Mutating a nanobody against a DUF4376 domain-containing protein

The target is a DUF4376 domain-containing protein, possibly just one domain of it. Its site is largely helical, mixing nonpolar residues such as Met69, Val110, Phe111 and Ile152 with polar ones such as Gln65, Arg114 and Asn118.

Target sequence: MIQHREDSIRGMRLERLGIQPPADWNDVEQVRAVKKQEIGAECSAAIYAGVDVGGSHYSLTEHDQTELMAQAQTVKEGAAAVPYHADGELCRMYPAEEFTALAQAATAHVFYHRTYCNHVNAWISRADLAELDSIKYGAELPADLKKSMAAIIAAAGGGDGA

Starting nanobody: QVQLQESGGGLVQAGGSLRLSCAASGTVSDIFQMGWYRQAPGKEREFVATIIFFGATFYADSVKGRFTISRDNAKNTVYLQMNSLKPEDTAVYYCAVNLLSDPGETYWGQGTQVTVSS

A model of the two together, with the target as the first chain:
């Protein structure tokens, strides 16, 4: 009885995310597939929530990421300033140095969450039903996957290597 | 439904160079990143390099300064220029692609063998 109520609550939560619940909560492959979709949705939400830079907030939807990267490329090609805006602020010209700092912060944010999500998916792919219950967005990865992720993140943040 | 075709592997002497290619095809939406991993016999698959659509590149410490990743967006193709090759670089090299629309999903190539003889 308690387990069926928890499954019903989980099912309703998944449907609010646009995810079809598993037809059989005891079928590990169905539960893994649904868990990956749930984790992917939470990853997207974390990415889209964006970053705070210089006292302003910048959402990072897929459209925002594309626009930001187009302007970052314009700076890389030699523009001294580019037009952009923070959430709730008017468009203004950003000096190249300021925009580069914004683009770097956005890149780090997106790359971190995608890398974490990829490692959670690897964890899901090997987890049994009992372990799958413990896998939530933000959970600490198993030791081997934590080490793997740390190596990739270190490469991204490891400094001045070209 | 993304298909990856790697090429460019082979046998090379230590100190030599190879250039790997990986072309993405099929139901390709906007690609977020393309990268390379490698796996030597008896070892775990390890990260080598990645390039994201913003143009930023990241390298494992073991290959920095020797390997260069680049891409041709028009062809959905990533390249890995491998210079100053060492016997320790011997591995199967796998292309990996992530799309914007599905952040947790990785598409893998079949792998291409790189063998570096001393």
């Amino acid at each position: 009885m308690i387990q069926h109520r928890e499954d019903s609550i989980r099912g309703m939560r998944l449907e609010r995310l646009g995810i079809q619940p598993p037809a059989d909560w005891n079928d590990v492959e169905q539960v893994r597939a649904v868990k990956k979709q749930e984790i992917g949705a939470e990853c997207s939400a974390a990415i889209y929530a964006g970053v705070d830079v210089g006292g302003s907030h910048y959402s990072l939807t897929e459209h925002d990421q594309t626009e930001l990267m187009a302007q970052a490329q314009t700076v890389k090609e030699g523009a001294a300033a580019v037009p952009y805006h923070a959430d709730g602020e008017l468009c203004r010209m950003y000096p190249a140095e300021e925009f580069t700092a914004l683009a770097q912060a956005a890149t780090a944010h997106v790359f971190y969450h995608r890398t974490y999500c990829n490692h959670v998916n690897a964890w899901i792919s090997r987890a049994d039903l009992a372990e799958l219950d413990s896998i939530k967005y933000g959970a600490e990865l198993p030791a081997d996957l934590k080490k793997s992720m740390a190596a990739i993140i270190a490469a991204a943040g490891g400094g001045d290597g070209a | 439904q993304v298909q990856l075709q790697e090429s460019g592997g082979g046998l090379v002497q230590a100190g030599g160079s190879l250039r790997l290619s990986c072309a993405a095809s099929g139901t390709v939406s906007d690609i977020f990143q393309m990268g390379w991993y490698r796996q030597a016999p008896g070892k775990e698959r390890e990260f080598v390099a990645t390039i994201i659509f913003f143009g930023a590149t990241f390298y494992a410490d073991s290959v920095k300064g020797r390997f260069t990743i680049s891409r041709d967006n028009a062809k959905n193709t990533v390249y890995l220029q491998m210079n100053s090759l060492k016997p320790e670089d011997t591995a199967v090299y796998y292309c990996a692609v992530n799309l914007l629309s599905d952040p947790g999903e990785t598409y893998w190539g079949q792998g291409t063998q790189v063998t570096v003889s001393s």

Nothing here is measured in a lab: the structures are predicted, and each outcome comes from the prediction model's score for the interface. Residues are numbered sequentially along each chain, not by an antibody scheme. Each step mutates the reference, the best design so far, and is compared with it.

Step 1 applies A56T and F58M in CDR2 of the starting design, and the result is inferior by the score. Met58 reaches the same target residues as Phe58: Phe111, Ala155 and Ala156. Thr56, however, loses alanine's faint contact with the target's Thr107, and the binder's Thr50 leaves Phe111. A flexible methionine may support this patch less well than a flat ring. The reference stays.

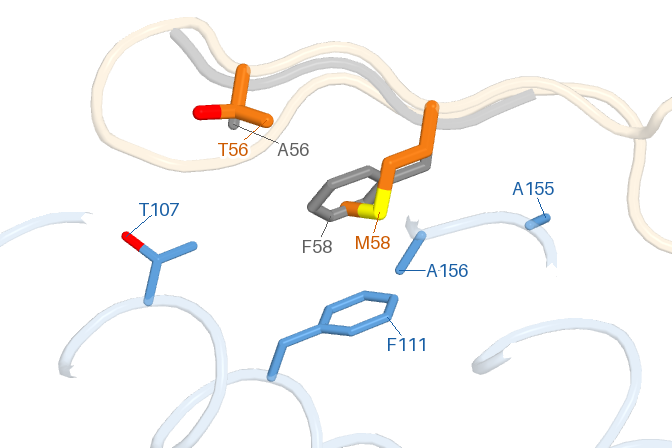
F58M and A56T near target Thr107, Phe111, Ala155 and Ala156, with old side chains gray, new ones orange and target residues blue. Throughout, dashed lines are the polar contacts of just the one model drawn; the text follows the consensus of the predictions, so the two can differ.

Step 2 combines F58W in CDR2 with N98T in CDR3. It is far inferior by the score, and the model cannot place the binder reliably. Asn98 only grazes the target's Asn118 in the reference, whereas Phe58 lies against Phe111 and two alanines. Tryptophan may be too large there, though the two mutations cannot be separated.

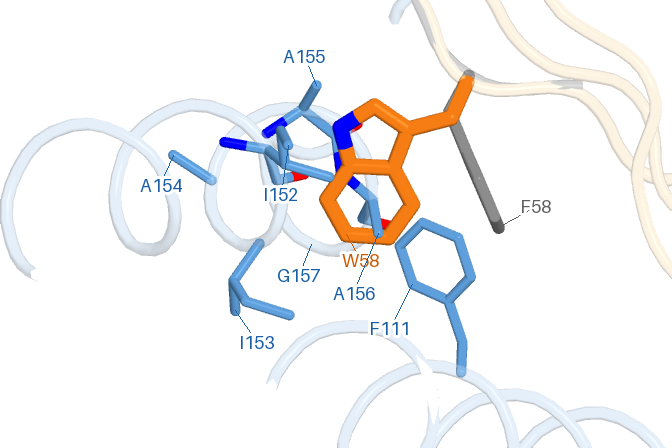
F58W superimposed on the reference pose, near target Phe111, Ile152, Ala155 and Ala156.

Step 3, L100E with P103L in CDR3, also scores as far inferior, with no dependable pose. In the reference, Leu100 hydrogen-bonds through its backbone to the target's Arg114, while Pro103 rests on Gly40, Cys43 and Arg114 and makes a backbone bond to Asn118. Removing proline's rigid ring could loosen the loop that presents these bonds.

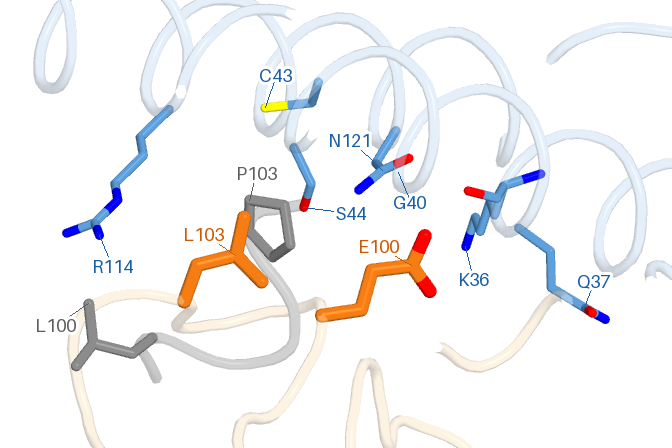
P103L and L100E with target Gly40, Cys43, Ser44 and Arg114.

Step 4 pairs F53I in CDR2 with L100T in CDR3 and is superior by the score. Ile53 gives up phenylalanine's packing on the target's Gln65, Thr66 and Met69. Thr100 keeps the backbone bond to Arg114 and adds contact with Glu62, and the binder's framework Tyr37 now meets the target's Ile152. A small polar residue may suit these charged surroundings better than leucine. Both mutations enter the reference.

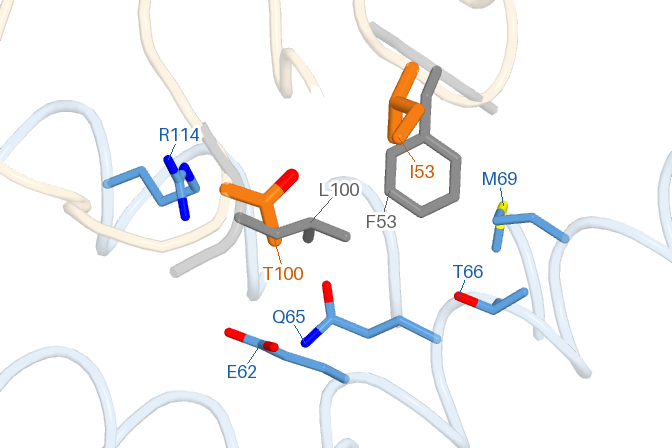
L100T and F53I with target Glu62, Gln65, Thr66, Met69 and Arg114.

Step 5 makes T100V, D102P and G104T in CDR3, giving a far inferior score. The binder docks differently. Val100 sits by the target's Tyr112 and His113 instead of Glu62 and Arg114, and Pro102 has no lasting contact. Thr104 touches Ala49, where glycine made backbone bonds to Asn118 and Asn121. Adding a proline while removing a glycine plausibly reshapes the loop.

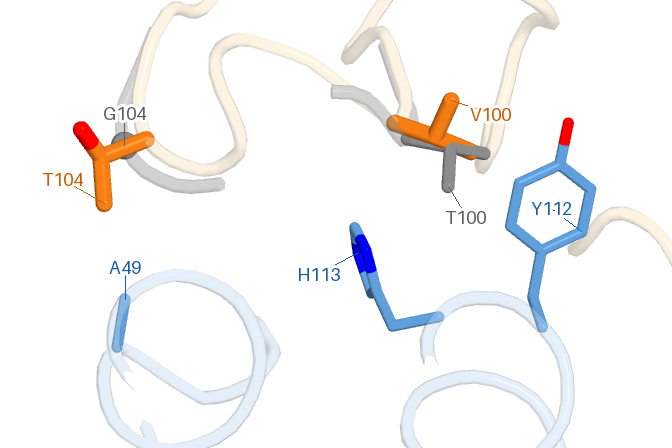
G104T and T100V, with the designs superimposed, near target Ala49, Tyr112 and His113.

In step 6, the CDR3 mutations T100W and E105T prove far inferior by the score. Again the pose changes, with Trp100 lying on the target's Ala108 and Tyr112, away from Arg114. Thr105 loses glutamate's marginal contacts with Lys36, Asn118 and Asn121. The large indole may not fit where threonine does, and its new packing evidently fails to compensate.

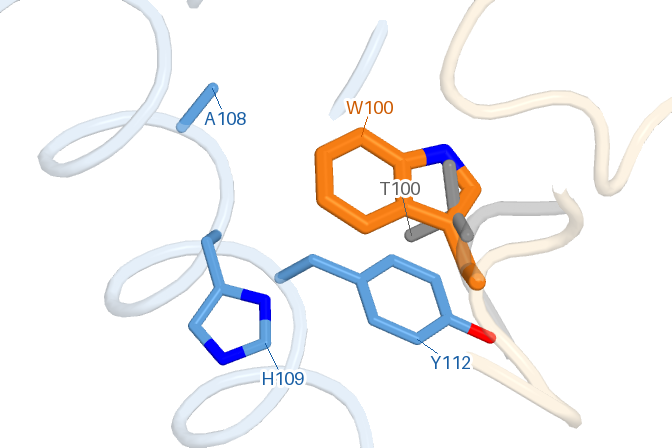
T100W, with the designs superimposed, near target Ala108, His109 and Tyr112.

Step 7 brings G55P and F58L to CDR2 and T106L to CDR3, and the score rates it inferior. Position 55 stays out of contact. Leu58 holds the target's Phe111 but not Ala155 or Ala156, and Leu106, lacking a hydroxyl, trades a hydrogen bond to Asn118 for packing. The binder's Asn98 gains a bond to Arg114, while its Tyr37 leaves Ile152. Thinner coverage of the nonpolar patch may explain part of the decline.

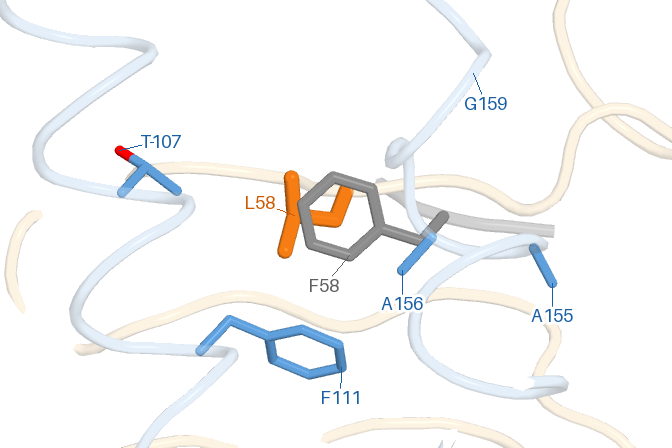
F58L with target Thr107, Phe111, Ala155 and Ala156.

Step 8 introduces G55V in CDR2 and T100Y in CDR3. The design is far inferior by the score and has no trustworthy placement. Gly55 has no regular target partner, so valine there could act through loop shape. Tyrosine, like tryptophan, may crowd the space that Thr100 occupies between the target's Glu62 and Arg114.

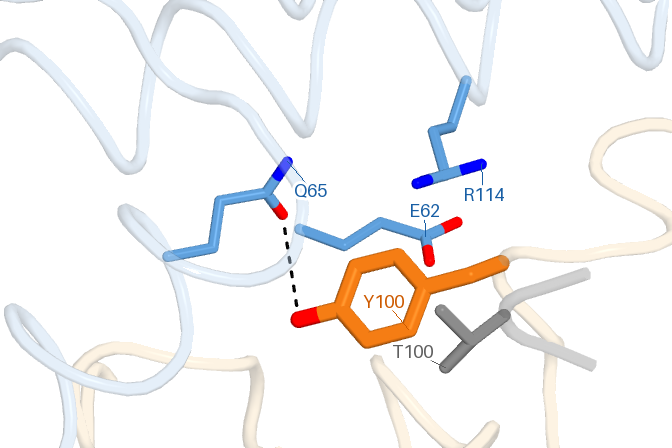
T100Y with target Glu62, Gln65 and Arg114.

Step 9, F54S in CDR2 with L99F in CDR3, comes out far inferior by the score, leaving the pose uncertain. Phe54 spans the target's Gln65, Met69 and Thr107, a surface serine is too small to cover. Leu99 makes a backbone bond to Arg114, which a bulkier side chain might disturb.

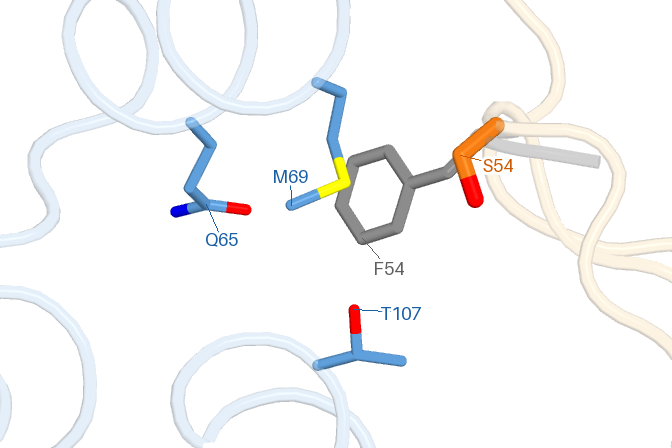
F54S superimposed on the reference pose, near target Gln65, Met69 and Thr107.

For step 10, F58A in CDR2 and S101L in CDR3, the score is far inferior and no reliable complex emerges. Alanine removes the ring that covers the target's Phe111, Ala155 and Ala156. Ser101 only brushes Glu62, and leucine would put a greasy group beside that charge. Either could contribute.

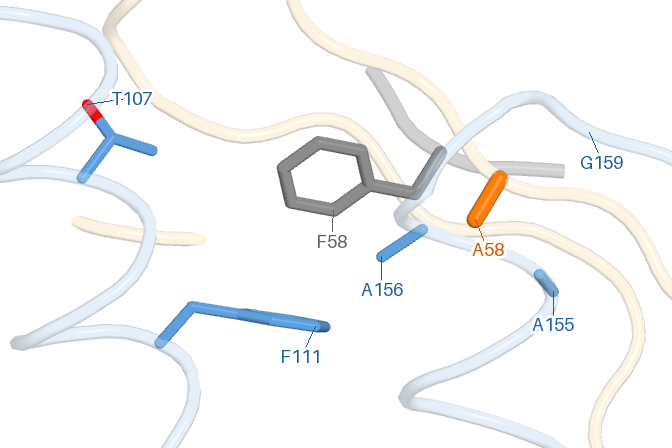
F58A with target Thr107, Phe111, Ala155 and Ala156.

Step 11 tests D102R and E105D in CDR3 and is far inferior by the score, without a settled pose. Both original residues touch the target only lightly, Asp102 at Arg114 and Glu105 at Lys36, Asn118 and Asn121. Such slight contacts do not explain so large a drop, although a positive charge near Arg114 could be repelled.

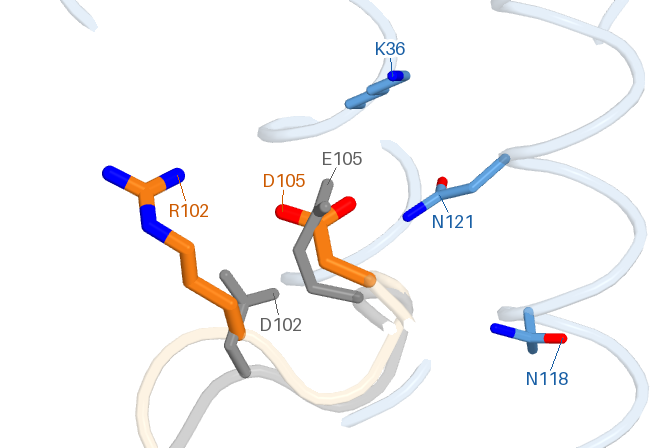
E105D and D102R superimposed on the reference pose, near target Lys36, Asn118 and Asn121.

Step 12 combines D30S in CDR1 with A56S and Y59F in CDR2, and the score finds it superior. Position 30 has no consistent contact before or after. Position 56 moves from grazing the target's Gly161 and Ala162 to grazing Thr107, and position 59 still just reaches Ala155. The contacts offer no clear reason for the gain. All three mutations join the reference.

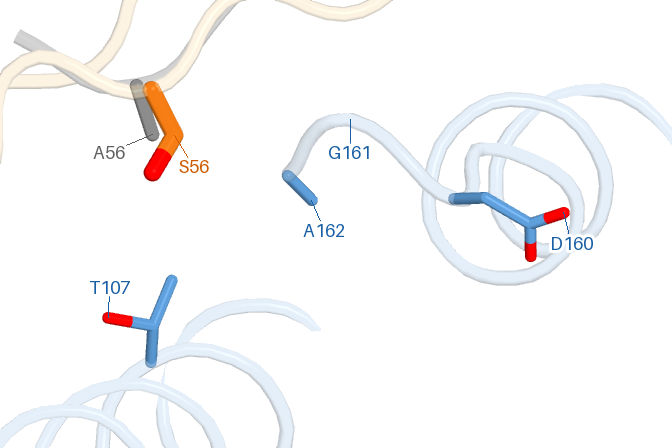
A56S with target Thr107, Asp160, Gly161 and Ala162.

Step 13 makes T50D and F54Y in CDR2. By the score it is far inferior, and the binder settles in another pose. Position 50 leaves the target's Phe111, with aspartate bonding to the backbone of the target's Gly54. Tyr54 lies on Ala108, Ile153, Gly158 and Gly159 instead of Gln65, Met69, Thr107 and Val110. Both mutations add polarity against largely nonpolar surface, which may disfavor the original placement.

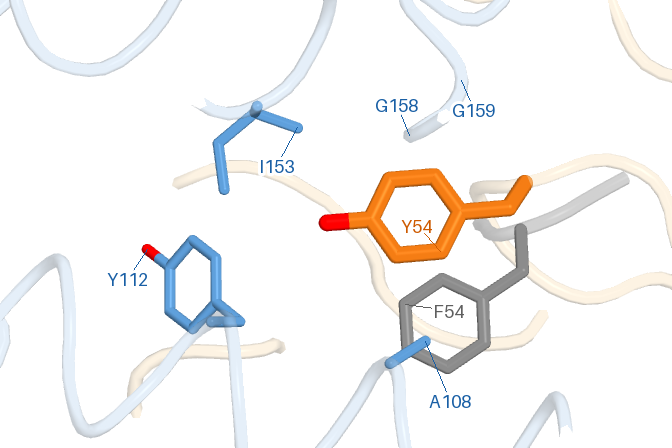
F54Y, with the designs superimposed, near target Ala108, Tyr112, Ile153, Gly158 and Gly159.

Step 14, F32M in CDR1 with F58I in CDR2, is far inferior by the score and yields no credible pose. It removes two rings at once: Phe32 from the target's Val110 and Arg114, and Phe58 from Phe111, Ala155 and Ala156. Branched isoleucine may be a poor stand-in for the flat face of Phe58.

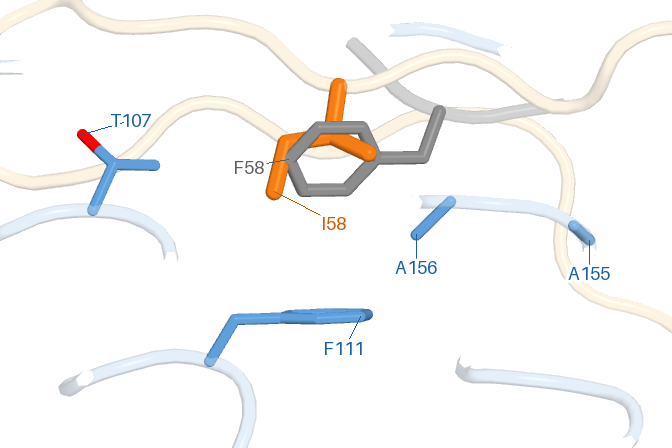
F58I with target Thr107, Phe111, Ala155 and Ala156.

Step 15 pairs F32M in CDR1 with E105N in CDR3 and scores as superior. The pose shifts, and Met32 keeps the target's Val110 and Arg114 while also reaching Ile47 and Gln65, perhaps because its flexible chain can follow the surface. Asn105 loses glutamate's faint contacts with Asn118 and Asn121. Elsewhere, the binder's Ser29 and Tyr37 gain hydrogen bonds to Glu62 and Asn118, respectively, and its Gln33 meets Arg114. Its Phe47, Ile52 and Phe54 lose contact with Ala155, Phe111 and Val110, in that order. Both mutations are kept. Since Met32 is tolerated here, F58I is the likelier cause of the drop in step 14.

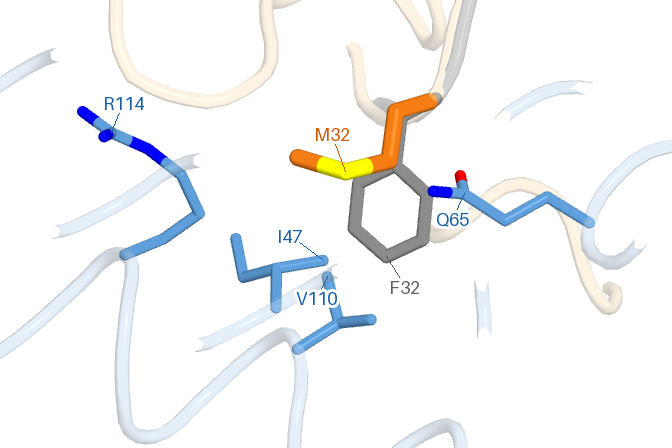
F32M, with the designs superimposed, near target Ile47, Gln65, Val110 and Arg114.

Step 16 applies S30N in CDR1, F54W in CDR2 and G104L in CDR3, for a far inferior score and an unresolved pose. Ser30 only skims the target's Thr66. Phe54 now nestles among Gln65, Leu68, Met69, Ala106 and Thr107, where tryptophan may not fit. Gly104 makes a backbone bond to Ser44, and leucine could obstruct that close approach.

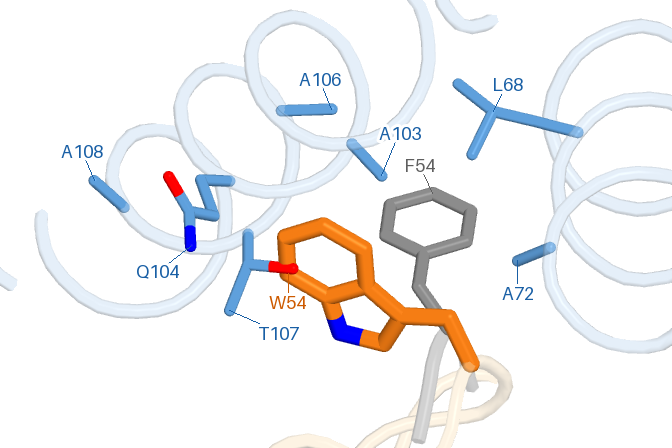
F54W superimposed on the reference pose, near target Leu68, Ala72, Ala103, Ala106 and Thr107.

Step 17, F54P in CDR2 with P103D in CDR3, is far inferior by the score, with no convincing placement. Proline cannot fill the space of Phe54 and constrains the backbone. Pro103 now lies on the target's Ser44, Ile47 and Tyr48, with a backbone bond to Arg114, so aspartate would bring a charge onto mostly nonpolar packing.

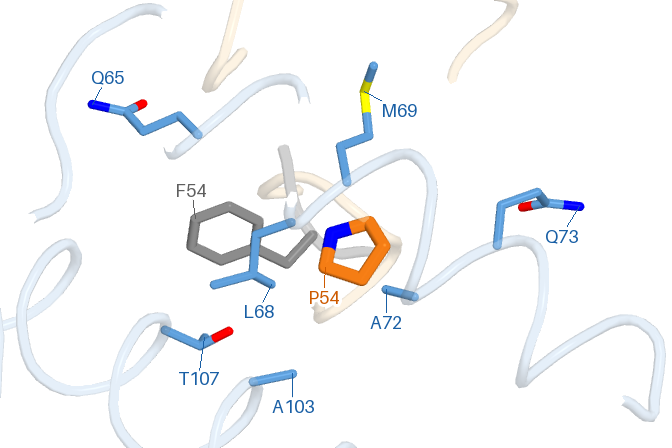
F54P superimposed on the reference pose, near target Gln65, Leu68, Met69 and Thr107.

Step 18 makes D102R and P103T in CDR3. The score is far inferior, and the model cannot dock the binder with confidence. Arginine replaces the short aspartate that hydrogen-bonds to the target's Ser44, and threonine replaces the ring resting on Ile47 and Tyr48. Both shape and charge change at the loop's tip, and either may matter.

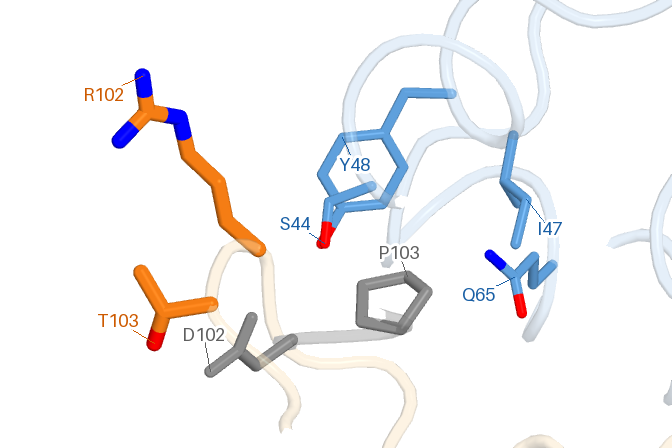
P103T and D102R superimposed on the reference pose, near target Ser44, Ile47, Tyr48 and Gln65.

The best design is the reference from step 15, carrying D30S, F32M, F53I, A56S, Y59F, L100T and E105N. It is far superior to the start by the score, and its interface is predicted with confidence.

Final nanobody: QVQLQESGGGLVQAGGSLRLSCAASGTVSSIMQMGWYRQAPGKEREFVATIIIFGSTFFADSVKGRFTISRDNAKNTVYLQMNSLKPEDTAVYYCAVNLTSDPGNTYWGQGTQVTVSS

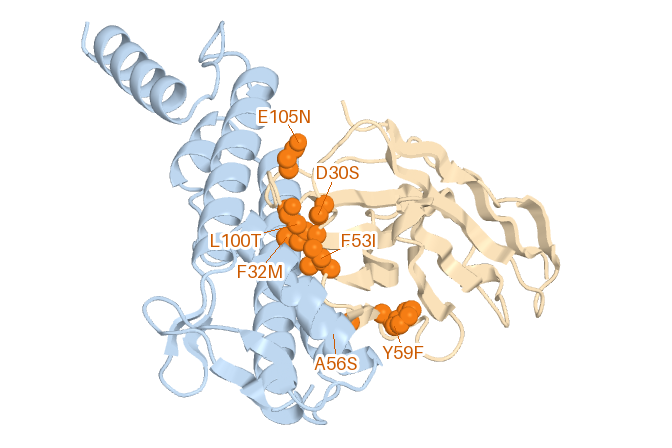
The whole final complex, with the target pale blue, the binder pale orange and side chains that differ from the start shown as orange spheres.

The predictions favor a binder that covers the target's nonpolar helical surface with two phenylalanines. Phe54 lies among the target's Gln65, Leu68, Met69, Ala106 and Thr107, and Phe58 on Thr107, Phe111 and Ala156. Every design replacing either is inferior, whether the substitute is smaller or larger. The binder's Phe47, Thr50 and Ile52 extend this packing, as does Ile53, which reaches Gln65 and Met69 in the final pose. At position 32, flexible methionine bridges the target's Ile47, Gln65, Val110 and Arg114.

In CDR3, the predictions favor compact residues and an undisturbed tip. Thr100 sits by the target's Glu62 and Gln65, the backbones of positions 100 and 101 bond to Tyr48, and Asp102 and Gly104 bond to Ser44. Pro103 covers Ile47 and Tyr48 and, along with Thr106, bonds to the target's Arg114.

The predictions argue against large aromatics at binder position 100, arginine at 102, replacing Pro103 or Gly104, and extra polarity at 50 and 54. Because every step changes several residues together, these preferences are inferences about predicted binding, and no single mutation's effect is isolated.